Editing a nanobody against a helix-hairpin-helix protein

The target was a helix-hairpin-helix DNA-binding motif class 1 domain-containing protein from unclassified Candidatus Rokubacteria, or possibly one domain of it. The site lay along a helix rich in charged residues and the loop after it. All structures and binding effects here were computed, and none was tested experimentally.

The target sequence: MNGHARDGRHQEKAAVTDHPAININTADVKSLMTLDGVGRKVAEKIVEYREAHGPFKKPDDVRKVDGIGGGLWERNRERIVVK

The starting nanobody: QVQLVESGGGPVEAGGSLRLSCAASGRTSSLYAMAWFRQAPGKEREFLSVLFWRTGHVSIADSVKGRFTMSRDPAKITVYLQMNGLKPEDTAVYYCAATTTPGLYTKRADERYDDWGQGTQVTVSS

Backbone model:
Amino acid sequence: MNGHARDGRHQEKAAVTDHPAININTADVKSLMTLDGVGRKVAEKIVEYREAHGPFKKPDDVRKVDGIGGGLWERNRERIVVK
Amino acid sequence: QVQLVESGGGPVEAGGSLRLSCAASGRTSSLYAMAWFRQAPGKEREFLSVLFWRTGHVSIADSVKGRFTMSRDPAKITVYLQMNGLKPEDTAVYYCAATTTPGLYTKRADERYDDWGQGTQVTVSS
């Protein structure tokens, strides 16, 4: 996933759509809202989850956050990192 | 500074319920989070639950999930800990804590909160 236009979701409109990775352990609400399907309420829950439970250990642990299901995870998995 | 006053502790039989209250006063306009902890004799202080003030969102420690719930009355600037199915091992002093700053996980549990109540004793008999 090197950001070339092989993304099959929005090939026509998203020719230059290599979005930066989002570190869910450090990203603020505004940055988190750039994830597909993540509004302010879900972004706040991500921040509050890591505040309550400590940093995420794996990217897919984001699914433990209330409001994040498998579909939302799958749409964003290539952008979500933990460090 | 935020002043915190806990109430509602006392003796209770195993299987019973109690509701603890913690009223906040003072500089509450920038309140970020309020939390419940407990400390049994000879043990370290244990995190139980946190409520994030702006959103009302609550997170509860796995050890008490299903038995304890946390809520608030925003008009009274008060949080509650509802404790059901109490067991003798729940015997402890229960503390309310508050902070006006984020970054809770970057500090030790006992350093995450700036203001603490005096504690209220809960004693669960068998």

Residues were numbered sequentially along each chain, without an antibody scheme. At the start, the binder's CDR2 lay against the target's E44, K45, E48, E51 and A52. CDR1 reached E51, and CDR3 covered E51 and its surroundings. Each variant was built on, and compared with, the current lead, the best design up to that point.

We begin in CDR2 with F52→T, replacing a ring that rested on the target's E48, E51 and A52. Computed binding went down, and the starting design stayed. No reliable pose emerged, perhaps because threonine was too small to cover the alanine and the glutamates' carbon stems.

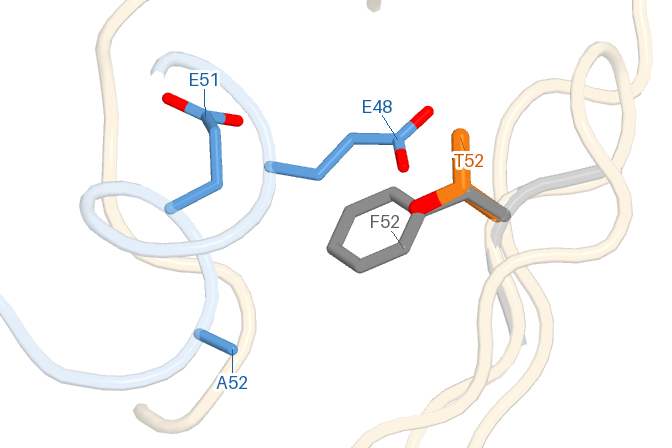
F52→T overlaid on the earlier pose near E48, E51 and A52, with the old side chain gray, the new one orange and target residues blue. Each close-up shows one of several predicted models, with close polar atoms joined by dashes; the text follows the consensus of the predictions, so the two can differ.

The next variant combined H57→R in CDR2 with G103→N and Y105→W in CDR3. The histidine had touched the target's K45 and hydrogen-bonded to E48, while the glycine's backbone bonded to E51. The tyrosine had bonded to the N25 backbone and lain against R50, E51, G54 and P55. Computed binding rose sharply, and all three edits entered the current lead.

The binder's R57 now formed salt bridges with the target's E44 and E48, and N103 kept the backbone bond. W105 hydrogen-bonded to the target's backbone at R50 and E51 and spread over E51, H53, G54 and P55. Charge pairing and a broader ring were plausible contributors, though this variant could not apportion the credit.

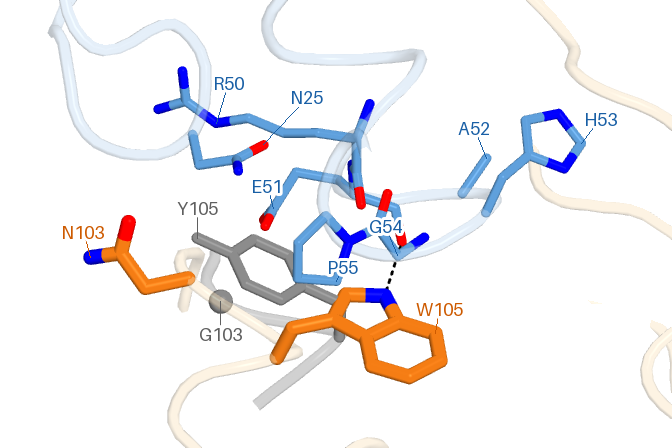
Y105→W and G103→N beside the target's N25 and R50 through P55.

N103→S shortened a residue whose backbone bonded to the target's E51. The edit was predicted to be very damaging. Serine kept that bond, but the binder's Y32 and L104 lost hold of E51 as its R112 moved in. Asparagine may therefore have helped shape the loop.

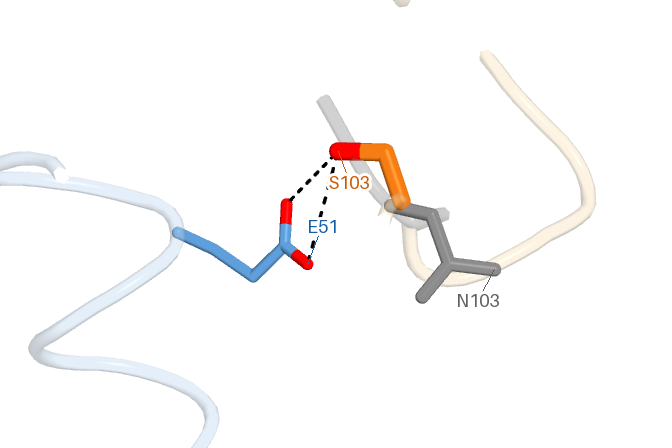
N103→S next to the target's E51.

Then came F52→S, T55→I and L104→F. The phenylalanine had covered the target's E48, E51 and A52, the threonine had hydrogen-bonded to E48, and the leucine had met E51 through both packing and a backbone bond. Computed binding fell steeply. Without a dependable pose, the lost ring, lost hydroxyl and added bulk all remained suspects.

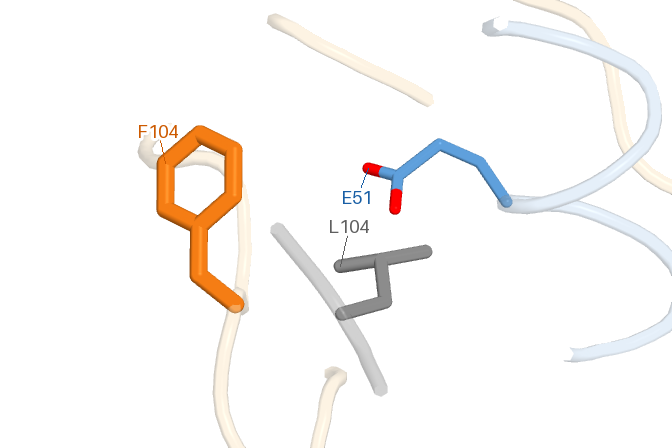
L104→F superimposed on the earlier pose beside the target's E51.

Another variant joined R54→L, S59→K and L104→V. The arginine had formed a salt bridge with the target's E44, the serine had grazed A52 and H53, and the leucine had lain against E51. This set was predicted to be highly damaging, and its placement was uncertain. Removing the charge pair may have mattered, but no edit was isolated.

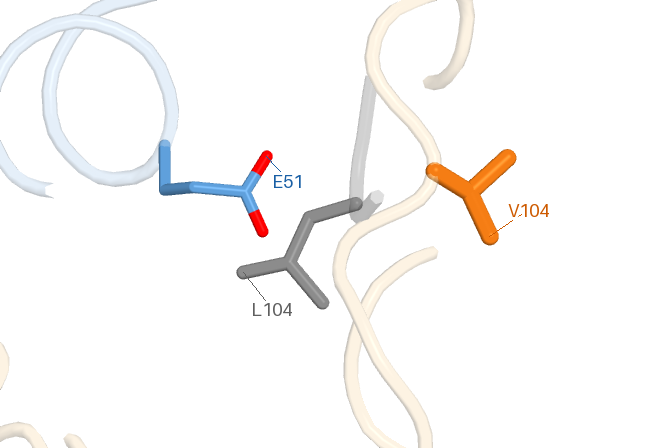
L104→V placed on the earlier pose, with the target's E51.

S59→Y revisited the CDR2 serine that only brushed the target's A52 and H53. It was predicted to be advantageous and joined the current lead. Tyrosine hydrogen-bonded to the target's E48 and settled against E48, Y49 and A52, apparently filling space that serine had left unused.

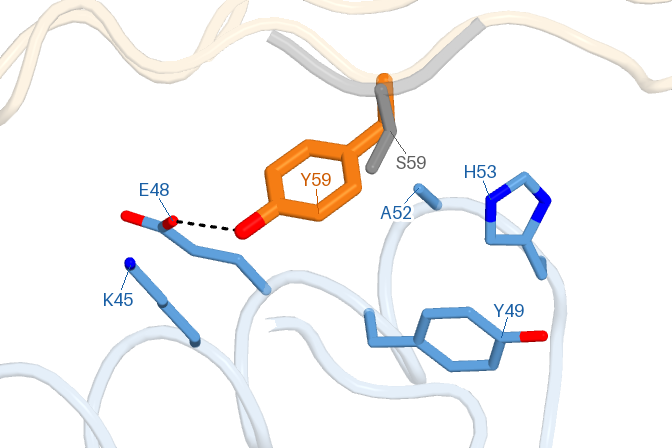
S59→Y among the target's K45, E48, Y49, A52 and H53.

With Y59 in place, N103→S was tried again at the backbone contact with the target's E51. Computed binding dropped a long way. The bond itself survived, but the binder's L104 left E51 and W105 lost its bond to the target's R50 backbone, again suggesting that asparagine supported its neighbors.

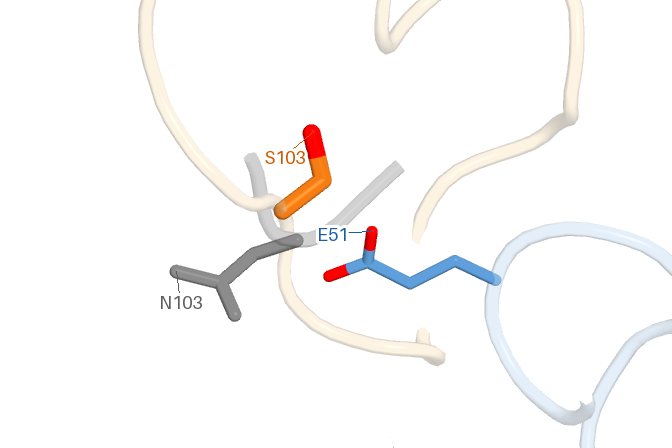
N103→S in the Y59 background, with the target's E51.

L104→G removed the side chain that leaned on the target's E51. The prediction was for severe damage. Glycine retained the backbone bond, yet the binder's Y32 let go of E51, F52 came off the target's A52, and W105 picked up the target's N25 and T26. A looser loop may have unsettled the whole interface.

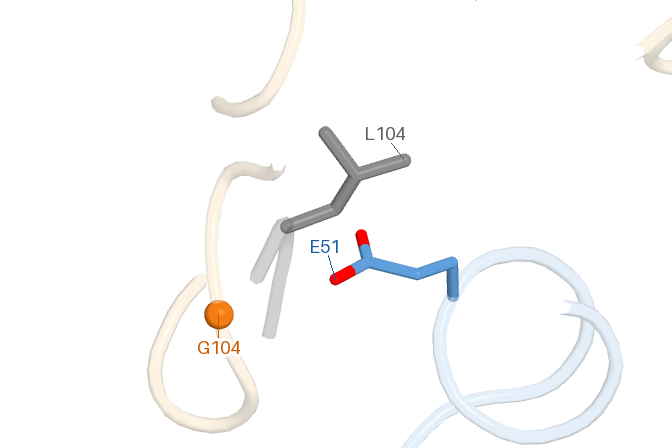
L104→G beside the target's E51, with the old binder overlaid on the new pose.

In CDR1, Y32→N replaced a tyrosine that hydrogen-bonded to the target's E51. Down went computed binding, by a wide margin. Asparagine scarcely reached the glutamate, and the binder's L104 and F52 lost contact with the target's E51 and A52, respectively. Polarity without length was apparently insufficient.

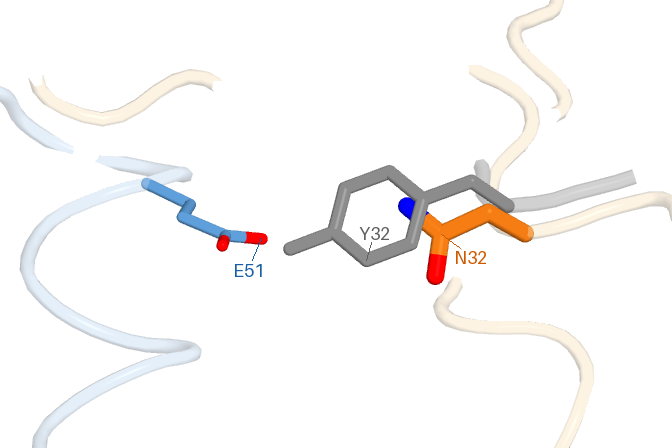
Y32→N near the target's E51.

Y59→F, N103→S and L104→Y were made together. The tyrosine had bonded to the target's E48 and touched Y49 and A52, while the other two had engaged E51. The combination was predicted to be strongly damaging. The binder's F59 still packed but had no hydroxyl for E48, and Y104 turned toward the target's T26 and D28. Y32 and W105 also lost hydrogen bonds. Since N103→S had been damaging alone, the other edits could not be judged.

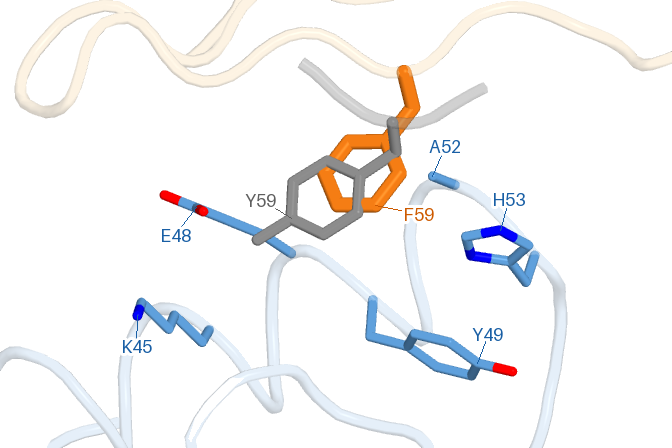
Y59→F facing the target's K45, E48, Y49, A52 and H53.

The following variant carried F52→H, R57→K and L104→H. The phenylalanine and leucine had both touched the target's E51, and the arginine had bridged E44 and E48. Computed binding declined greatly, with no trustworthy pose. Two greasy side chains had become more polar and the arginine's forked tip was gone, any of which might have contributed.

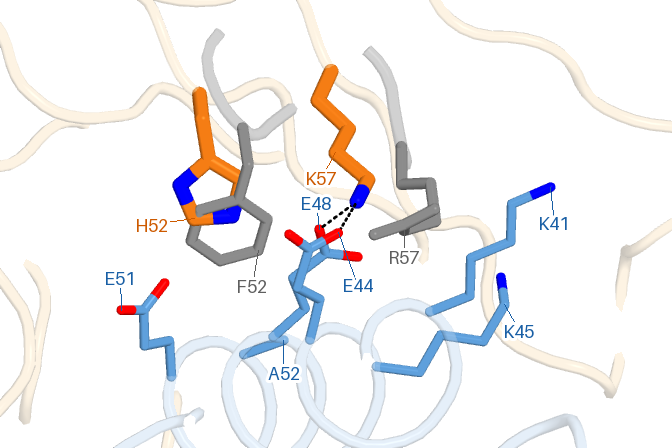
R57→K and F52→H along the target's K41, E44, K45, E48, E51 and A52.

L104→R put a positive charge where leucine had rested on the target's E51. This was predicted to be very damaging. Arginine found no lasting partner, and the binder's W105 lost its bonds to the target's backbone. Together with the glycine result, this suggested a need for leucine's nonpolar shape, even beside an acid.

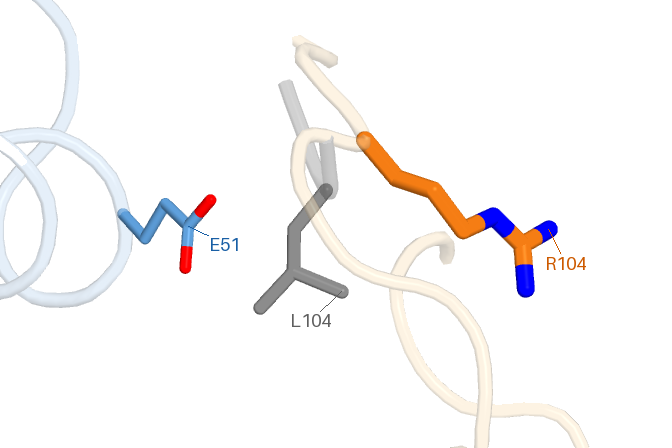
L104→R close to the target's E51.

Next were F52→I, R57→K and P102→M. They replaced the ring over the target's A52, the arginine pairing with E44 and E48, and a CDR3 proline that just skimmed E51. Computed binding went far down. No pose was convincing, so the contacts offered no explanation.

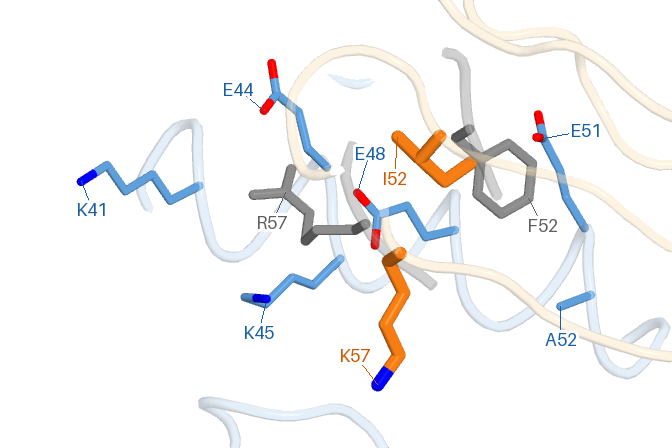
R57→K and F52→I with the target's K41, E44, K45, E48, E51 and A52.

R57→Y changed only the arginine that bridged the target's E44 and E48 and lay along K45. A large fall in computed binding followed. Tyrosine merely touched E48, and the binder's Y59 lost its bond to that glutamate. A neutral ring seemed a poor substitute for a cation between two acids.

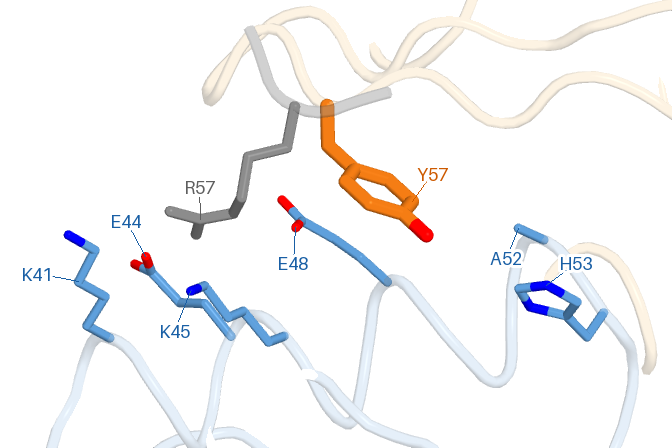
R57→Y opposite the target's K41, E44, K45, E48, A52 and H53.

W105→Y restored the original residue where tryptophan had bonded to the target's R50 and E51 backbone and covered the adjoining loop. The reversal was predicted to be heavily damaging. Tyrosine kept only the contact with the target's P55, which supported a role for tryptophan in the earlier three-edit gain.

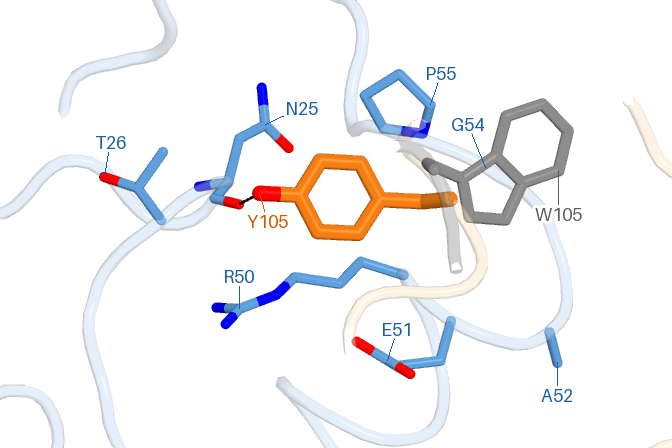
W105→Y near the target's N25, T26, R50, E51, A52, G54 and P55.

T55→L, N103→D and L104→Y altered a hydrogen-bond partner of the target's E48 and two neighbors of E51. Computed binding sank substantially, and the pose was unresolved. Placing aspartate near a glutamate may have caused repulsion, though the other edits could equally have been responsible.

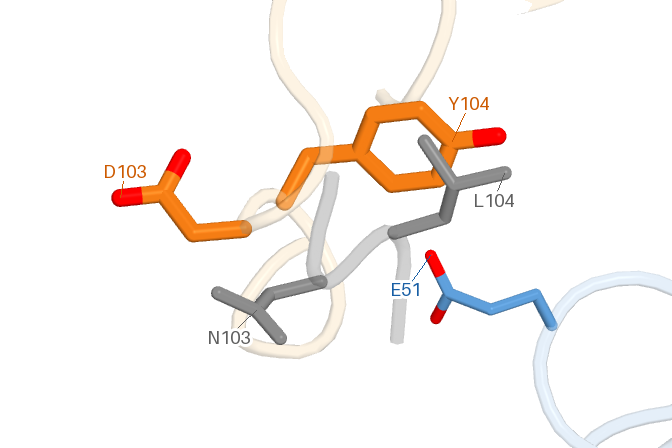
L104→Y and N103→D overlaid on the earlier pose at the target's E51.

The best design overall thus carried H57→R, S59→Y, G103→N and Y105→W. Its computed binding was far above the start's, and its interface was modeled with confidence.

Its sequence: QVQLVESGGGPVEAGGSLRLSCAASGRTSSLYAMAWFRQAPGKEREFLSVLFWRTGRVYIADSVKGRFTMSRDPAKITVYLQMNGLKPEDTAVYYCAATTTPNLWTKRADERYDDWGQGTQVTVSS

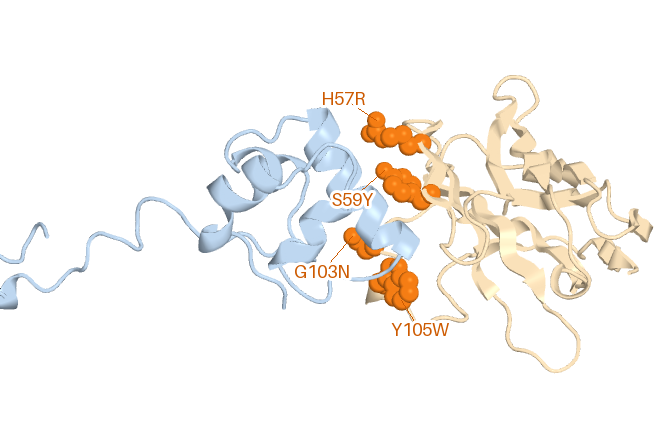
The whole final complex, with the target pale blue, the binder pale orange and side chains that differ from the start as orange spheres.

For this target, the predictions favored a binder that satisfied the helix's glutamates while covering the surface around them. In CDR2, that meant a long cation, R57, between the target's E44 and E48, and aromatic rings, F52 and Y59, around the target's A52. The binder's R54 and T55 added polar contacts but were never edited alone. Around the target's E51, the predictions favored the reach of Y32, asparagine over serine at binder position 103, and nonpolar L104, with the broad ring of W105 over the neighboring loop.

They argued against shrinking the binder's side chains at 32, 52 or 103 through 105, trading the charge at 57 for a ring, or adding a charge at 104 simply because a glutamate was near.